# Designing a minibinder for a ricin B lectin domain

The target is a ricin B lectin domain-containing protein from Tulosesus angulatus.

Target sequence: MGFNDPQVIKNIAFGNRVADLKADEINAPVIGWTFNGGANQQWTLEPEHGKEYKISTTADGNVVYVSSKDPAAGDNLTVGGESSVYTVQEYNGFYHLAPPNSISIDAEDGTILYWTLSNAANGTKITLKPANNTVNQLWALNAA

Starting binder: YELDFPDLADFSDDELDAYARRQFRGAIADDPDDDLDELSEDEEDEQFENWKSALYILIAAQQ

Predicted structure:
């Protein structure tokens, strides 16, 4: 079943930290921030194929999409008018979020990249990092 | 298997604490380059306790 309501995307390693659009920058980054219920912490998961979604929020009344056009380890997540398709992969009731082409078609040696929050400090950018079996790559999705 | 968590339920409390510390220290050392203020020692301790709590949640979910 899809995600019909906007979602709060909560990092399970750093309690009360959620994916947040930093509103004061051009091509604004997606950051970890203390939950406050604001619109910039509410994300629409628009279904595409299977477990793949476009992920968007609003900035000053405009819909903006998370984008990873050429995803690589270490990349920040940013938003804009263009979108990417992310795989929302369940793991033990939580979720990994993977950019396009990060889940290998060949399971042998593909580099799987996940949305990763490395620090609880407000404003820490969410980045793509190789899967490493750490809880800071796991997210809870809660209807806003 | 290398992408799966170890069987955390088999860890003693001390083993889990050591595992969590290694993971936590590795994660915060690999923090992205930016101009954020560094956390205080009290704030880091709080983060570590949250990290351990997340591991216990995973243990419960594996049951």
């Amino acid at each position: 079943m899809g995600f019909n309501d906007p979602q709060v995307i909560k990092n399970i390693a750093f309690g009360n930290r959620v994916a947040d659009l930093k509103a004061d920058e051009i091509n604004a980054p997606v950051i970890g921030w203390t939950f406050n219920g604001g619109a910039n912490q509410q994300w629409t998961l628009e279904p595409e194929h299977g477990k793949e979604y476009k992920i968007s929020t609003t900035a000053d009344g405009n819909v903006v999409y998370v984008s990873s056009k050429d995803p690589a380890a270490g990349d920040n997540l940013t938003v804009g008018g263009e979108s990417s398709v992310y795989t929302v992969q369940e793991y033990n009731g939580f979720y990994h979020l993977a950019p396009p082409n990060s889940i290998s078609i060949d399971a042998e040696d593909g580099t799987i990249l996940y949305w990763t929050l490395s620090n609880a400090a407000n404003g820490t950018k969410i980045t793509l990092k190789p899967a490493n079996n750490t809880v800071n790559q796991l997210w809870a999705l809660n209807a806003a | 298997y290398e992408l799966d968590f170890p069987d955390l339920a088999d860890f003693s409390d001390d083993e889990l604490d050591a595992y969590a510390r290694r993971q936590f220290r590795g994660a915060i050392a690999d923090d992205p380059d930016d101009d954020l203020d560094e956390l205080s020692e009290d704030e880091e301790d709080e983060q570590f306790e949250n990290w351990k709590s997340a591991l216990y949640i995973l243990i419960a979910a594996q049951q």

All structures here are computed, and each effect on binding is a model's judgement of the predicted interface rather than a measurement.

## Mutant 1

Problem: What does p.Asp31Glu/p.Gln47Met, in a binder loop and helix 3, do?

Solution: It is predicted to bind more weakly, so the starting design remains the running best. Both original residues hydrogen-bond to target Asn119, and Gln47 also rests against target Phe14 and Ala120. Methionine lacks glutamine's amide, which may matter, but the mutant cannot be placed reliably enough to read its contacts.

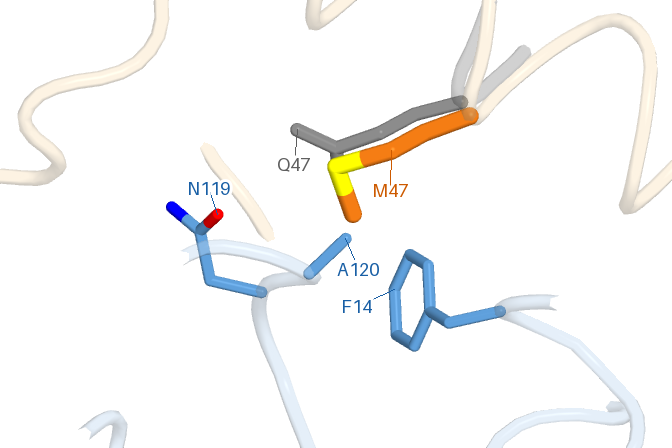
p.Gln47Met, overlaid on the earlier pose near target Phe14, Asn119 and Ala120, with the old side chain gray, the new orange and target residues blue. In every panel, a dashed line is a polar contact in that particular model; the text counts only contacts that most of the models share.

## Mutant 2

Problem: How does p.Gln23Asp/p.Ile28Leu/p.Pro32Leu, in helix 2 and the following loop, compare?

Solution: Predicted binding is essentially unchanged, and nothing is kept. The shorter Asp23 still touches target Thr134 but loses glutamine's hydrogen bond to the target Asn133 backbone. Binder Tyr19 gains one there, perhaps compensating. The other two positions have only marginal contact.

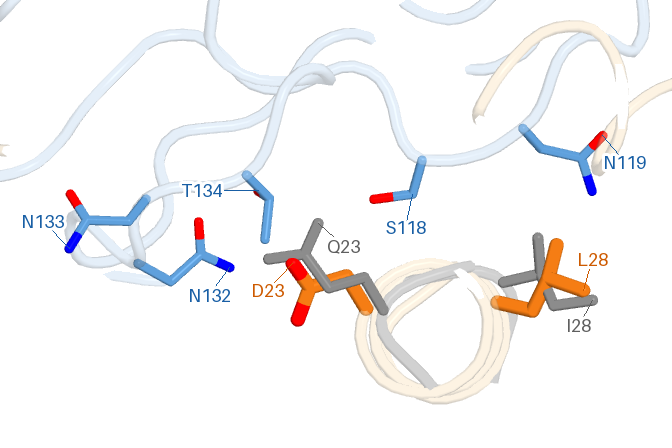
p.Gln23Asp/p.Ile28Leu with target Ser118, Asn119 and Asn132 to Thr134.

## Mutant 3

Problem: What follows from p.Asp4Pro/p.Arg25Glu/p.Ile57Leu, spread along the binder?

Solution: Predicted affinity stays about level, and the running best stands. Pro4 preserves a backbone hydrogen bond to target Asn133, and the similarly hydrophobic Leu57 still meets target Phe94. Position 25 reverses charge but has no lasting target contact either way.

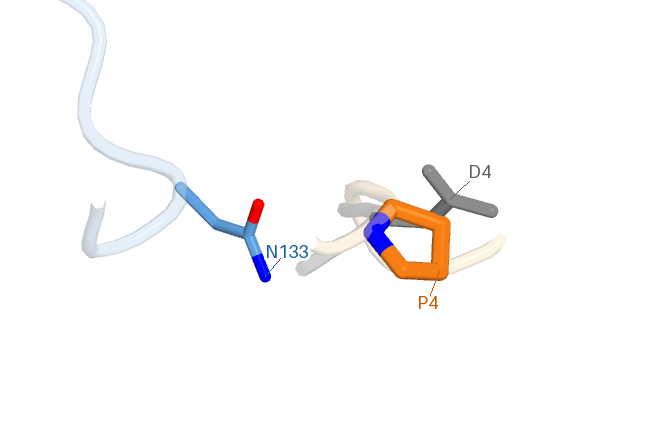
p.Asp4Pro beside target Asn133.

## Mutant 4

Problem: Does p.Leu58Met, in helix 3, make a difference?

Solution: Predicted affinity increases greatly, making this the running best. Leu58 lies against target Asn92, Phe94 and Leu138; Met58 also reaches target Ile12, Tyr91 and Val135. Its longer, flexible side chain probably fits this largely hydrophobic patch better. Binder Phe24 now touches target Phe14, while binder Gln47 and Asn50 gain hydrogen bonds to the backbone of target Gly15 and Ile12, respectively.

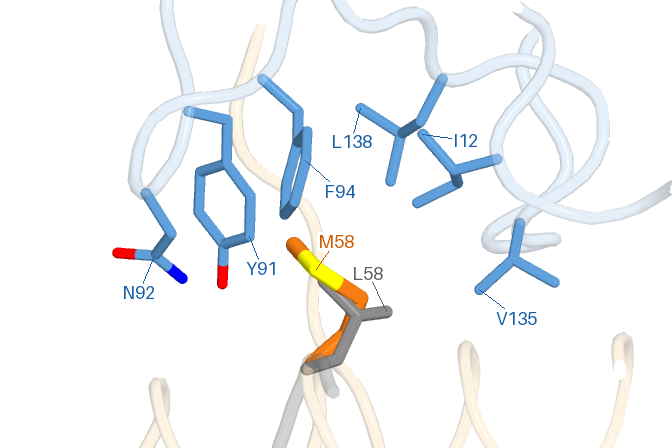
p.Leu58Met among target Ile12, Tyr91, Asn92, Phe94, Val135 and Leu138.

## Mutant 5

Problem: What about p.Leu36Ala, in the loop before helix 3?

Solution: The modelled interaction is about as strong, and the swap is set aside. Leucine touches target Gly123; alanine touches both it and target Thr124, so bulk seems unnecessary. Binder Asp35 gains a salt bridge to target Lys125, while binder Asp31 loses its bond to target Asn119.

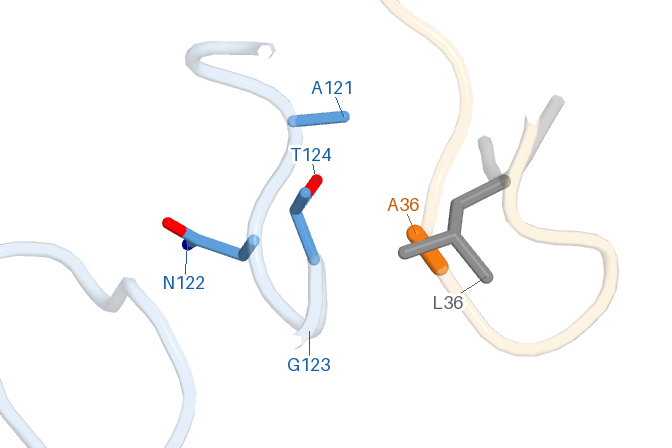
p.Leu36Ala beside target Ala121 to Thr124.

## Mutant 6

Problem: How does p.Asp4Leu, near the binder's N-terminus, fare?

Solution: Predicted binding is reduced, and Asp4 stays. The residue's backbone hydrogen bond moves from target Asn133 to target Tyr91, which leucine also leans against. Binder Phe24 loses touch with target Phe14, suggesting that the new hydrophobic contact comes with a poorer fit elsewhere.

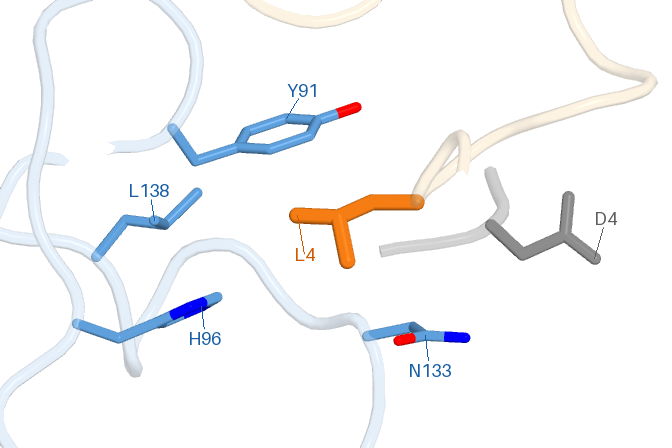
p.Asp4Leu with target Tyr91, His96, Asn133 and Leu138.

## Mutant 7

Problem: What is the effect of p.Ile28Thr in helix 2?

Solution: The modelled interaction gets weaker, so Ile28 remains. Isoleucine only grazes target Ser118 and Asn119. The smaller, polar threonine meets target Phe14, but binder Phe24 loses that contact, and hydrogen bonds to target Lys129 and Asn119 disappear. Ile28 may help position its neighbours.

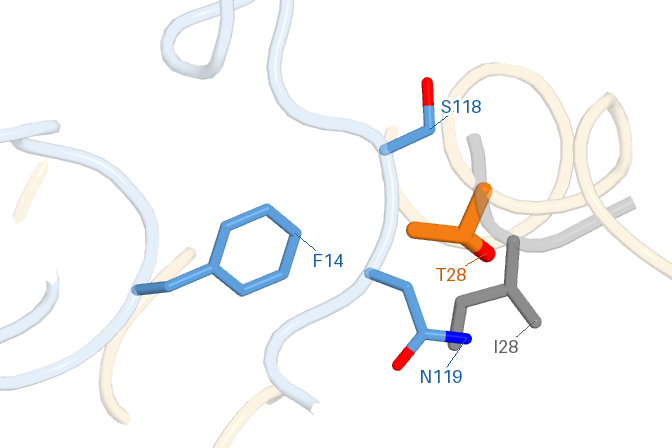
p.Ile28Thr with target Phe14, Ser118 and Asn119.

## Mutant 8

Problem: How does an aromatic ring, introduced by p.Asp4Tyr, compare?

Solution: This mutant is predicted to bind much more weakly and is dropped. The backbone bond to target Asn133 survives, so local contacts do not explain the result. Farther away, binder Gln47 and Asn50 lose backbone partners at target Gly15 and Ile12. Since leucine also does poorly, while proline appears tolerated, large side chains here may disturb the pose.

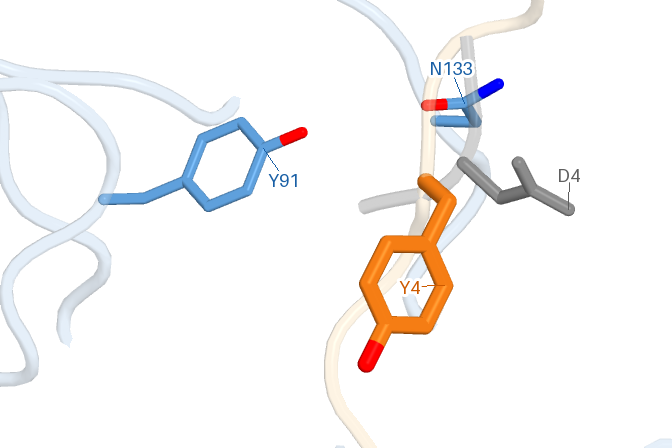
p.Asp4Tyr near target Tyr91 and Asn133.

## Mutant 9

Problem: What happens with p.Pro6Ser/p.Leu36Ala/p.Asn50Ser, in helix 1, a loop and helix 3?

Solution: Predicted binding is greatly improved, and all three swaps enter the running best. Asn50 hydrogen-bonds to the backbone of target Ile12 and Ala13; the compact Ser50 bonds to that of target Ala13 and Gly15 and nestles against target Phe14. Position 6 has no stable contact, and Ala36 still touches target Gly123. Binder Asp4 now bonds to target Asn133 through its side chain. Ser50 is a plausible contributor, but no mutant isolates it.

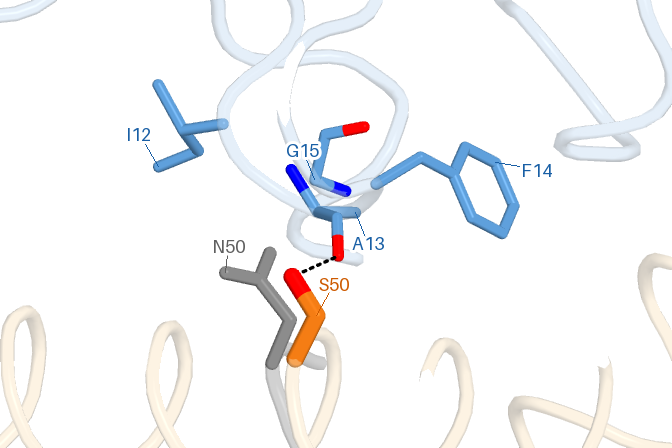
p.Asn50Ser beside target Ile12 to Gly15.

## Mutant 10

Problem: Where does p.Leu3Lys/p.Gln47Ile, in the N-terminal loop and helix 3, lead?

Solution: Predicted affinity decreases sharply, and neither swap is kept. Ile47 retains contact with target Phe14 and Ala120 but cannot supply glutamine's hydrogen bond to target Gly15. Lys3 gains a backbone bond to target Asn133, while binder Asp4 loses its bond there. Either swap could be responsible.

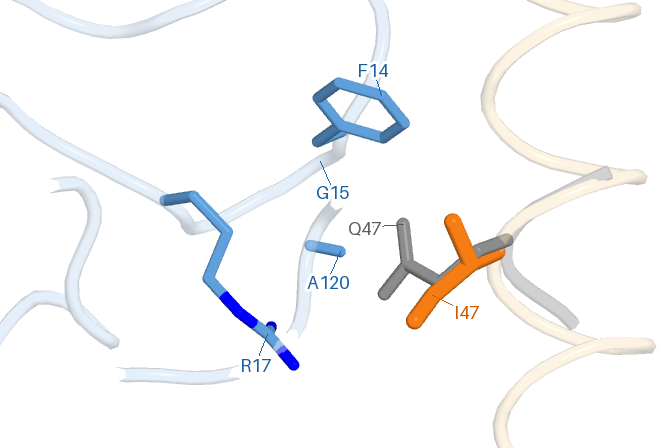
p.Gln47Ile with target Phe14, Gly15, Arg17 and Ala120.

## Mutant 11

Problem: How does p.Phe5Arg/p.Asp31Ala/p.Gln47Phe, touching helix 1, a loop and helix 3, perform?

Solution: The modelled interaction gets far weaker, leaving the running best in place. Phe5 fits against target Tyr91, Asn133, Val135 and Leu138, whereas charged Arg5 holds none of them, a likely cost. Phe47 reaches target Arg17 but gives up the bond to target Gly15. Position 31 has no consistent contact before or after.

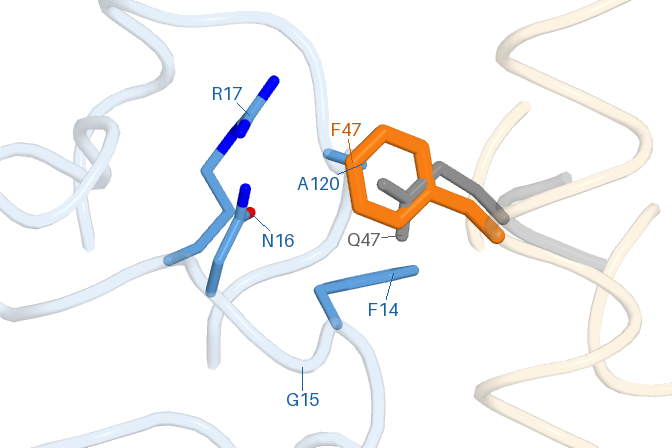
p.Gln47Phe with target Phe14 to Arg17 and Ala120.

## Mutant 12

Problem: What comes of p.Tyr1Leu/p.Asp35Glu/p.Ala54Val, in two loops and helix 3?

Solution: It is far inferior by the score and is discarded. Position 1 stays clear of the target, Glu35 preserves the salt bridge to target Lys125, and Val54 meets target Ile12 and Val135 as alanine does. However, binder Ile57 loses target Phe94, and binder Met58 loses target Ile12. The branched valine may prop the helix away, though it is not tested alone.

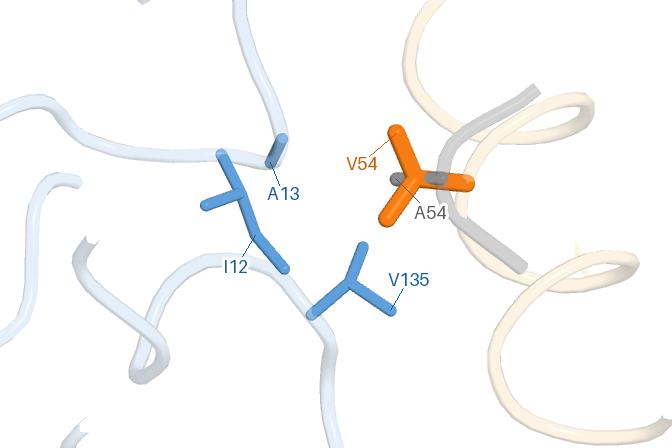
p.Ala54Val with target Ile12, Ala13 and Val135.

## Mutant 13

Problem: What does p.Leu3Lys/p.Leu55Ala, in the N-terminal loop and helix 3, do?

Solution: Predicted binding is greatly reduced, so both leucines stay. Leu55 sits against target Val135, which the short alanine scarcely reaches. Lys3, like leucine, only brushes the target, and binder Asp4 again loses its bond to target Asn133. Lost hydrophobic contact and a disturbed N-terminus are both plausible causes.

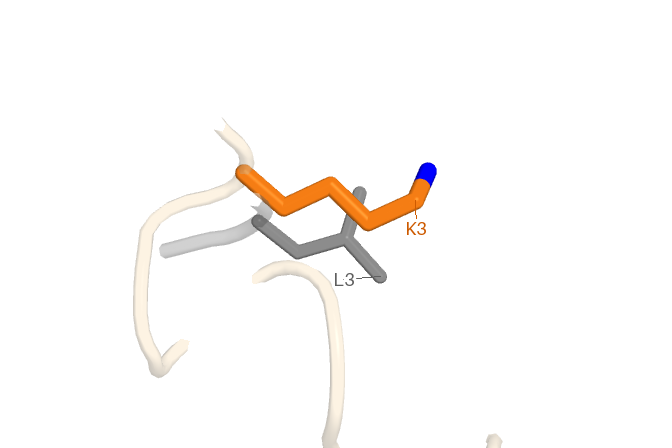
p.Leu3Lys, with no target residue near enough to draw.

## Mutant 14

Problem: Does the loop swap p.Asp37Glu matter?

Solution: Predicted affinity hardly moves, and Asp37 is retained. Both residues touch target Asn122 and form a hydrogen bond with it, backbone to backbone, which presumably makes side-chain length unimportant.

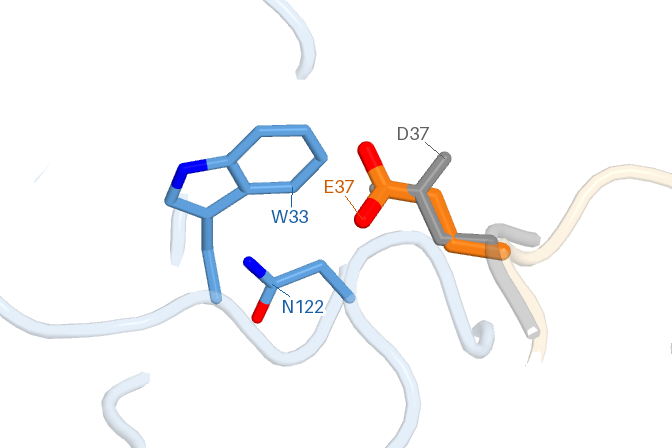
p.Asp37Glu near target Trp33 and Asn122.

## Mutant 15

Problem: How does p.Glu2Asp/p.Leu55Ala, shortening a loop residue and a helix 3 residue, fare?

Solution: It is predicted to bind far more weakly and is not kept. Glu2 touches target Asn132 and Leu55 touches target Val135, but the mutant's placement is too uncertain to show what replaces these contacts. Ala55 appears in two poor mutants, which casts suspicion on it without isolating it.

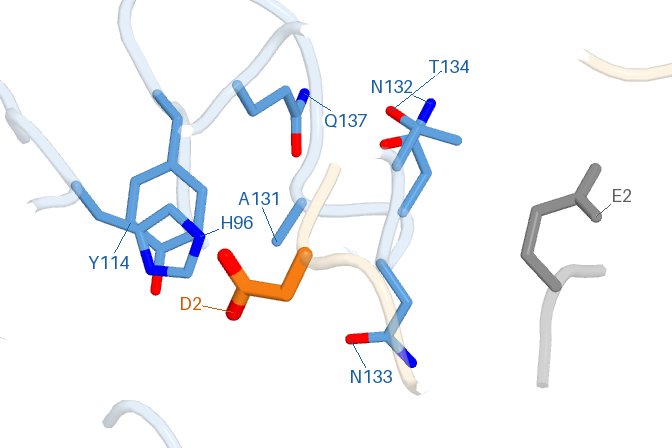
p.Glu2Asp, overlaid on the earlier pose near target His96, Tyr114, Ala131 to Thr134 and Gln137.

## Mutant 16

Problem: What does p.Glu2Asn/p.Leu55Met do at those same positions?

Solution: It is predicted to bind more tightly and becomes the running best. Where glutamate simply touches target Asn132, the neutral Asn2 hydrogen-bonds to its backbone. Met55 maintains the hydrophobic contact with target Val135. Binder Asp31 gains a bond to target Ser118, while binder Asp30 loses a salt bridge to target Lys129. The two swaps' contributions cannot be separated.

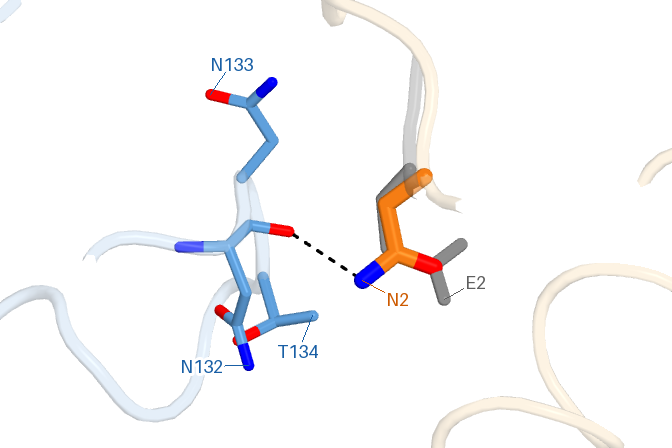
p.Glu2Asn beside target Asn132 to Thr134.

## Mutant 17

Problem: What follows from p.Gln47Ala/p.Ala61Lys, both in helix 3?

Solution: Predicted binding is roughly unchanged, and neither swap is adopted. Ala47 keeps target Phe14 but loses target Ala120 and the bond to target Gly15. Ala61 touches target Asn92; the longer Lys61 also bonds to its backbone and reaches target Phe94. The effects may cancel, or Gln47's bond may be dispensable.

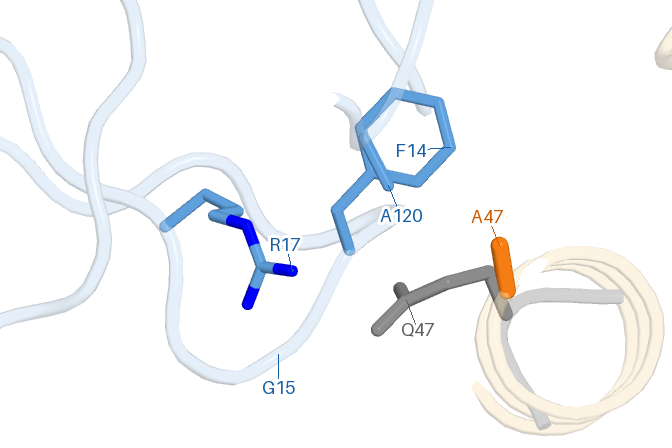
p.Gln47Ala with target Phe14, Gly15, Arg17 and Ala120.

## The resulting design

Mutant 16 is the overall best, carrying p.Glu2Asn/p.Pro6Ser/p.Leu36Ala/p.Asn50Ser/p.Leu55Met/p.Leu58Met. It is predicted to bind far more tightly than the starting design, with a confidently modelled interface.

Final binder: YNLDFSDLADFSDDELDAYARRQFRGAIADDPDDDADELSEDEEDEQFESWKSAMYIMIAAQQ

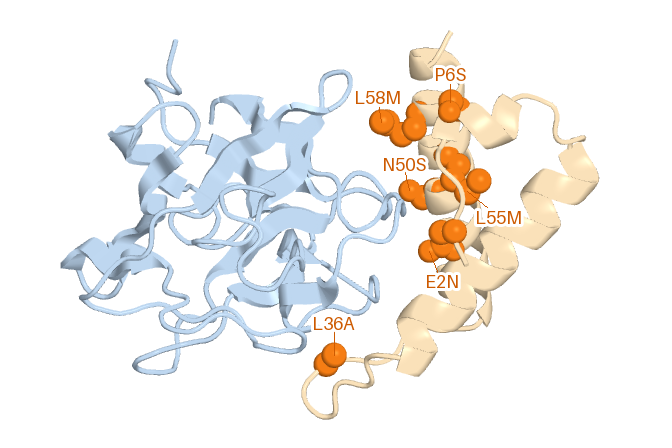
The final complex, with the target pale blue, the binder pale orange and side chains that differ from the start as orange spheres.

## What this target wants from a binder

The predictions favor hydrophobic side chains over target Ile12, Tyr91, Phe94, Val135 and Leu138. Methionine at binder position 58 has the clearest support. Around it, the preferred design has Phe5, a small Ala54, leucine or methionine at 55, and an aliphatic residue at 57, with Trp51 spanning target Ala13, Phe14 and Thr134 to Asn136.

Polar partners appear to suit the target's loops: binder Ser50 and Gln47 for the backbone around target Phe14, binder Asn2 and Asp4 for target Asn132 and Asn133, and an acidic binder residue 35 for target Lys125.

The predictions disfavor leucine or tyrosine at binder position 4 and threonine at 28. Less certainly, because they come with other swaps, they argue against Lys3, Arg5, Val54, Ala55 and large hydrophobic residues at 47.